Mutating a minibinder against a phage tail tube protein

A phenylalanine on a short helix, next to an open β-strand, marks the binding site on the target, a phage tail tube protein from Xanthobacter autotrophicus. Every structure and binding effect described here was computed, and none was measured.

Target sequence: MAKPTTFRGTSLLIKLGDGATPTEAFDFPCGLTTNGLNRSGETNDVTVPDCDDPDAPAWTEREVSTMSWEASGSGILAAESVEVWDDWFSSGIAKNVQVDVGSVGTGRRYTGRALLTSYNITGERGQKVTVEVTISGDGELVAADLT

Starting 94-residue minibinder: SKVTINMTRKGNLIKIEIKDEDPKKPTETITIYIYPDGAIKIEENGKFLLELPPQPNVIKEIKVSFKPVPPVLKIDEIIFDKDGLTLTLKRLPN

This is the structural model for those sequences.
Amino acid sequence: MAKPTTFRGTSLLIKLGDGATPTEAFDFPCGLTTNGLNRSGETNDVTVPDCDDPDAPAWTEREVSTMSWEASGSGILAAESVEVWDDWFSSGIAKNVQVDVGSVGTGRRYTGRALLTSYNITGERGQKVTVEVTISGDGELVAADLT
Amino acid sequence: SKVTINMTRKGNLIKIEIKDEDPKKPTETITIYIYPDGAIKIEENGKFLLELPPQPNVIKEIKVSFKPVPPVLKIDEIIFDKDGLTLTLKRLPN
Repeated sequence: MAKPTTFRGTSLLIKLGDGATPTEAFDFPCGLTTNGLNRSGETNDVTVPDCDDPDAPAWTEREVSTMSWEASGSGILAAESVEVWDDWFSSGIAKNVQVDVGSVGTGRRYTGRALLTSYNITGERGQKVTVEVTISGDGELVAADLT
Repeated sequence: SKVTINMTRKGNLIKIEIKDEDPKKPTETITIYIYPDGAIKIEENGKFLLELPPQPNVIKEIKVSFKPVPPVLKIDEIIFDKDGLTLTLKRLPN
């Protein structure tokens, strides 16, 4: 029985687009050590009566009504990243975001537009400044092979 | 002391919560709400402190820094910079 192929190390990376045209560059914000990607779907529940037998119990049918996604990151607030986080949060404008899982050749890249909806900074004397961010998807998240 | 700055956005509603935890003092919390029409409300420790009428320009820059300043705040400017966290409350220009 073959062992499953797994991803190594820090193989989940959040990359932020710089908005450049015609070619946009994507860079990993320095300092994030713990990253996550969440995708979810909401459903509508409907009850459909039996038109041929109105005394029959109604059955619940379900269909997906919305899809959403969210990325999160936490770690050390790097000096070179402060302006990126601050400008993005202040702007209220979506950026292109890539979330890479795994390595070139075996991994996946998830691409979508997102807003910085939470930006949490904690400082204590004698300690490095920490950061926690929540990146809320604005629209579709498209998956592709990481190349 | 430990200072936490939490900034959240839901659409054009911005909430900035600044908490200063010091074992030698009661915890101090300043909350700033920036409404979609540009109005600003500030609370201190959960209680109303002041409100400004809608501003024609949305906050263009958020800067936060550590300063040894009493918790009596004026809304001027919240500044992040690459040297650290600086919090100076500043009202946006007209």

In the starting model, the binder's first strand paired with target residues T117 to G123 through backbone hydrogen bonds. Binder residues M7, R9, I14 and I62 surrounded the phenylalanine, target F89. Each step mutated the running best, initially this design, and was compared with it.

The first step, I62A, shortened a sixth-strand binder residue that rested against target F89. Predicted affinity was essentially unchanged, and the starting design was retained. The alanine left F89 and only grazed target S90, suggesting that the isoleucine's contact was dispensable here.

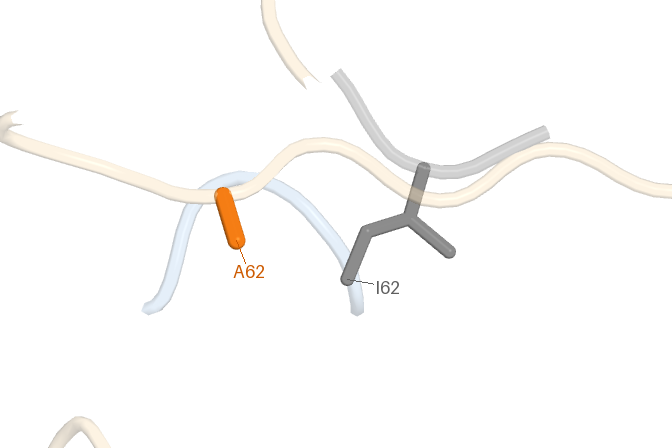
I62A, with the old binder overlaid on the new pose and no target residue near enough to draw; close-ups show the old side chain in gray, the new in orange and target residues in blue. These views use one predicted model apiece and draw its polar contacts as dashes; the text counts only contacts that most of the models share.

R9H/K82Y altered the binder's first and eighth strands. R9 had touched target F89 and G92, hydrogen-bonded to the backbone of F89 and S90, and paired its own backbone with T117; K82 had no stable contact. Computed binding went down sharply, and the pair was discarded. No reliable pose emerged. Histidine may be too short to reach the helix backbone, although K82Y could have contributed.

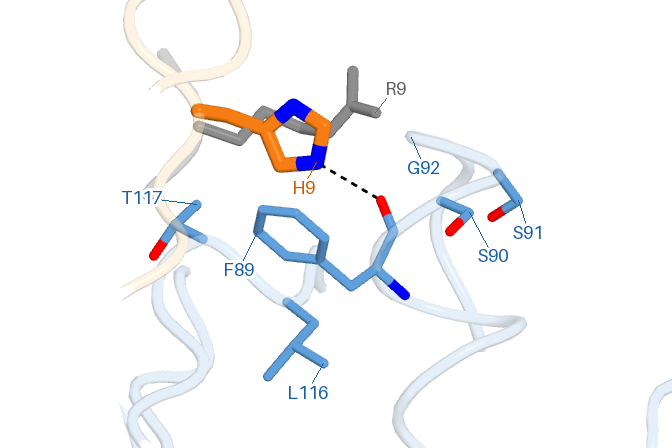
R9H beside target F89, S90, G92 and T117.

K63G/F66Q changed a sixth-strand lysine without steady target contact and a loop phenylalanine lying against target G123. The variant ranked about level, and the running best stood. Neither new residue engaged the target consistently, the pose shifted, and binder R9 lost its bond to S90. Those contacts apparently mattered little at this stage.

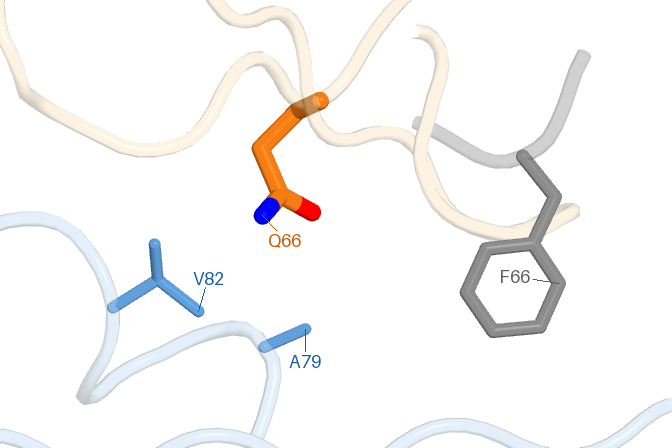
F66Q near target A79 and V82, with the old binder overlaid on the new pose.

E61K reversed the charge of a sixth-strand residue that brushed target S90. Predicted affinity rose, and the variant became the running best. K61 lightly touched target D87 as well as S90. No salt bridge was evident, but a positive charge probably suits the neighborhood of target D86 and D87 better than a negative one.

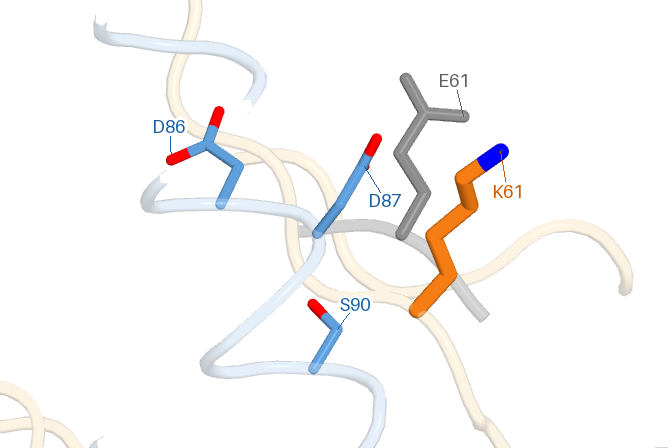
E61K with target D86, D87 and S90.

R9I replaced the arginine that hydrogen-bonded to the end of the target helix. The design ranked far lower and was set aside. It could not be placed on the target with confidence, plausibly because isoleucine is short and has no side-chain donor for the backbone carbonyls there.

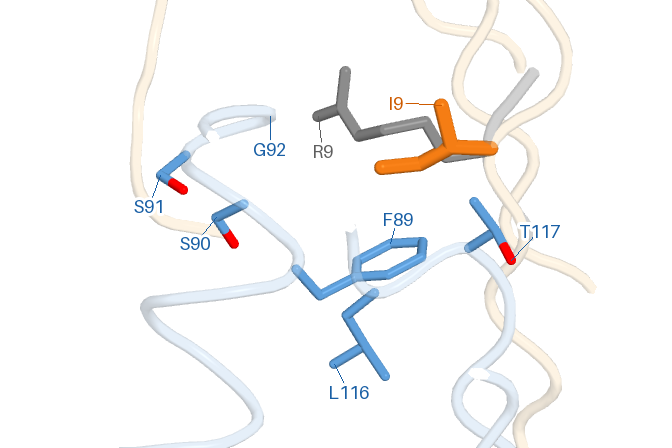
R9I next to target F89, S90, G92 and T117.

V3H/I75P combined a change at the first-strand valine, whose backbone bonded to target G123, with one at a loop residue lacking stable contact. This design was predicted to bind more tightly, and both mutations were carried forward. H3 kept the backbone bond, P75 made no lasting contact, and binder T4 lost a hydrogen bond to target T122. The contacts did not explain the gain, and neither mutation could be credited alone.

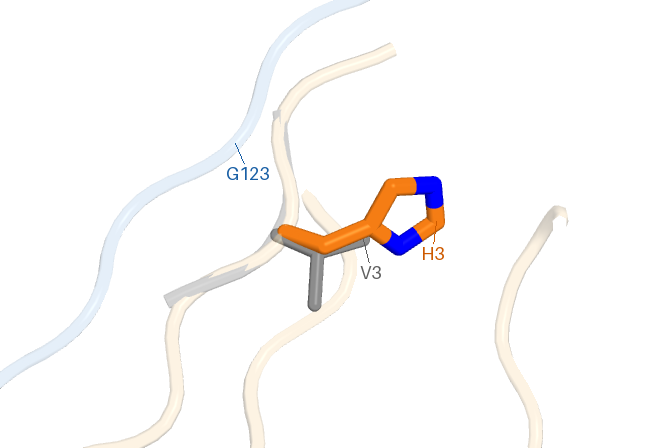
V3H opposite target G123.

R9E put an acid in place of the arginine, which in the running best touched target F89 and G92 and bonded to the F89 backbone. Predicted affinity fell steeply, so the arginine stayed. The model gave no dependable pose. A carboxylate cannot donate a hydrogen bond and would likely be repelled by carbonyl oxygens at the helix end.

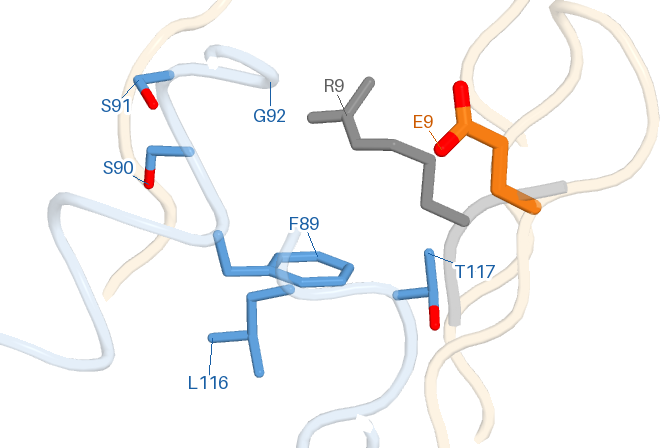
R9E near target F89, S90, G92 and T117, with the variant overlaid on the earlier design's pose.

R9Y exchanged the same arginine, with its contacts to target F89 and G92, for an aromatic residue. Computed binding went up, making this the running best. Y9 hydrogen-bonded to the backbone of F89 and G92, lay against F89 and T117, and preserved the strand pairing. Tyrosine and arginine both carry a donor far from the backbone, a reach that histidine, isoleucine and glutamate do not offer. The ring may have added better packing.

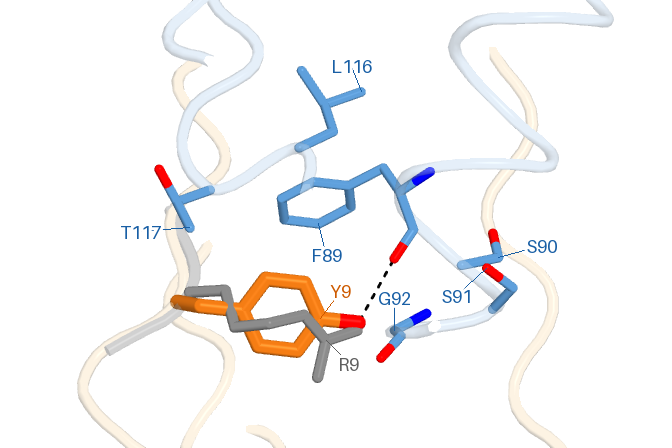
R9Y among target F89, S90, G92 and T117.

K2I/M7N changed two first-strand residues. K2 had lain across target T122 and E124, while M7 nestled against F89 and Y119 and paired with the Y119 backbone. The variant was predicted to bind much more weakly and was dropped. Its placement was uncertain. A small polar amide probably fits poorly between aromatic rings, though losing the lysine near E124 may also have mattered.

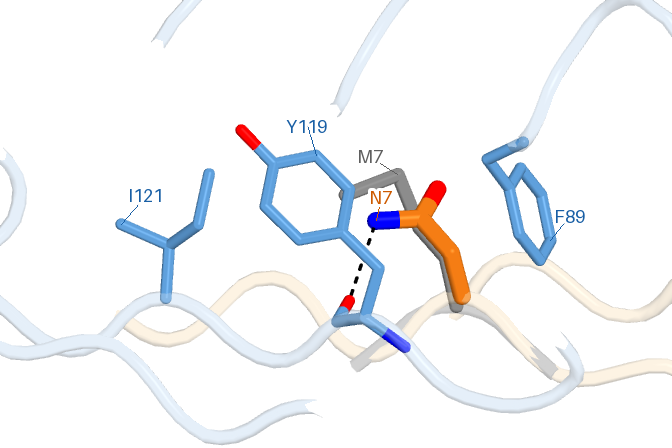
M7N with target F89, Y119 and I121.

In H3M/M7V, the mutations fell on the histidine paired with target G123 and the methionine contacting F89 and Y119. Predicted affinity was far lower, and neither was kept. Again no trustworthy pose was found. Valine is hydrophobic but perhaps too short to fill the methionine's space; the effect of H3M was not separable.

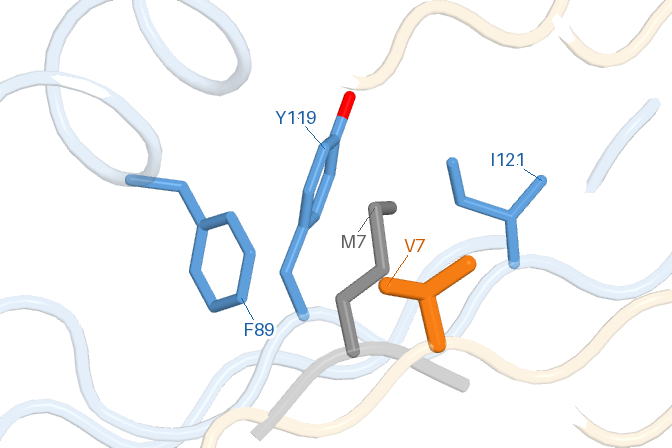
M7V facing target F89, Y119 and I121.

M7A, made alone, trimmed the side chain lying against target F89 and Y119 to a methyl group. Computed binding went down by a large margin, leaving the running best in place. A7 still touched F89 and kept the backbone bond, but no longer packed against Y119. This isolated the methionine's contribution and suggested that strand pairing could not compensate for lost hydrophobic bulk.

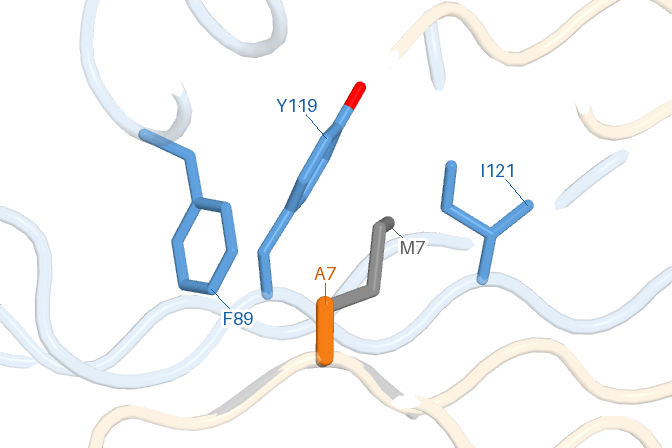
M7A alongside target F89, Y119 and I121.

M7L/I62T changed that methionine together with binder I62, which by then touched target F89 and made a backbone hydrogen bond to S90. The pair ranked lower and was not adopted. L7 retained the methionine's contacts, whereas T62 left F89 and added a hydrogen bond to S90. Since I62A had been tolerated earlier, branched leucine may have fitted less well than flexible methionine, but either mutation could have been responsible.

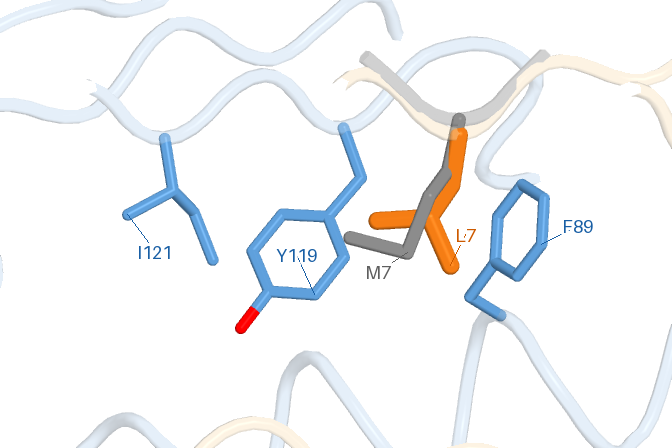
M7L against target F89, Y119 and I121.

H3V/P36D restored valine at the position paired with target G123 and replaced a loop proline with no steady contact. Predicted affinity was higher, and the running best took both mutations. V3 held the same backbone bond, D36 did not engage the target, and binder Y9 gained packing against G92. The cause remained unclear, but histidine was evidently not required at position 3.

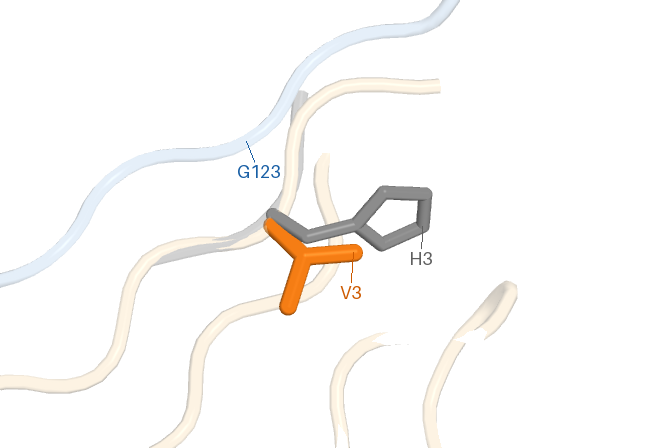
H3V across from target G123.

K74T removed a charge from a seventh-strand residue that had no stable target contact. Computed binding held steady, and the lysine was retained. The threonine likewise made no lasting contact, consistent with a position outside the interface.

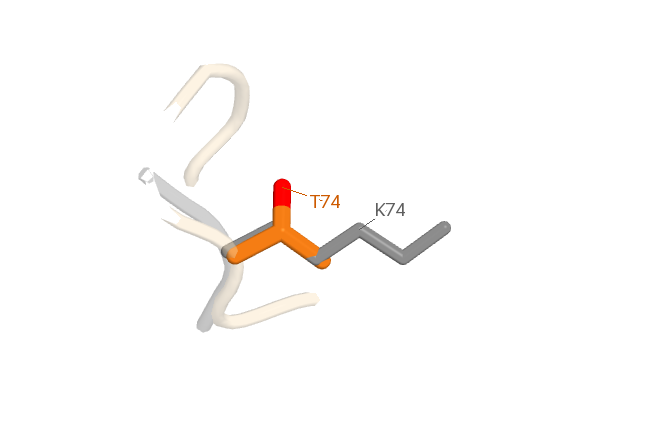
K74T, with no target residue close enough to be drawn.

Y9R/V69K returned arginine to the position where tyrosine touched target F89, G92 and T117, and changed a loop valine without steady contact. Predicted affinity fell, and the pair was rejected. R9 bonded to the backbone of F89 and S90 but lacked the packing against T117, and binder L85 lost contact with target I121. K69 made no stable contact. The result agreed with the earlier preference for tyrosine, although V69K may have played a part.

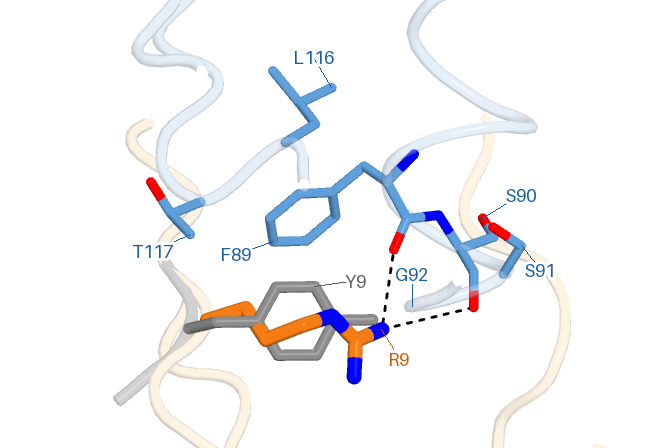
Y9R beside target F89, S90, G92 and T117.

The best design overall carried R9Y/P36D/E61K/I75P. It ranked far higher than the starting design, and its interface was modelled with confidence.

Final sequence: SKVTINMTYKGNLIKIEIKDEDPKKPTETITIYIYDDGAIKIEENGKFLLELPPQPNVIKKIKVSFKPVPPVLKPDEIIFDKDGLTLTLKRLPN

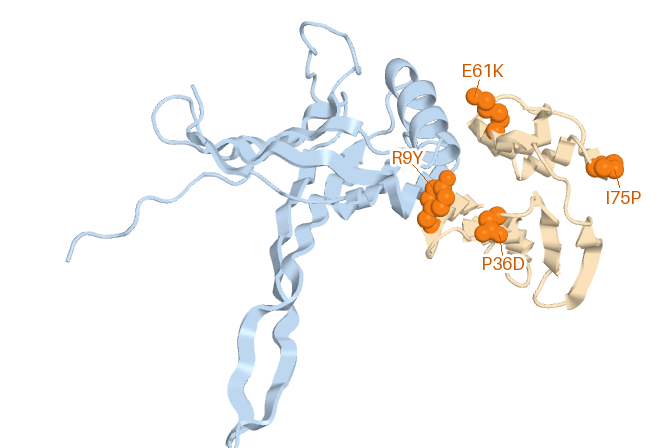
The final complex, with the target in pale blue, the binder in pale orange and side chains that differ from the start as orange spheres.

Taken together, the predictions favored a binder strand paired with target T117 to G123 through positions 3, 5, 7 and 9, with the key side chains gathered around target F89. Position 7 needed a long hydrophobic side chain against F89 and Y119, and methionine did best. Position 9 needed a far-reaching hydrogen-bond donor for the helix end, with tyrosine preferred to arginine. At position 61, near target D86 and D87, lysine was favored over glutamate.

The final model also placed binder I14 and I62 against target F89, V64 and L85 against I121, and F66 against L77, V82 and V129, with a salt bridge from binder D83 to target R125. These contacts were untested or, at positions 62 and 66, appeared tolerant of change in the starting design. The predictions argued chiefly against small or polar residues at position 7, and against short, purely hydrophobic or acidic ones at position 9.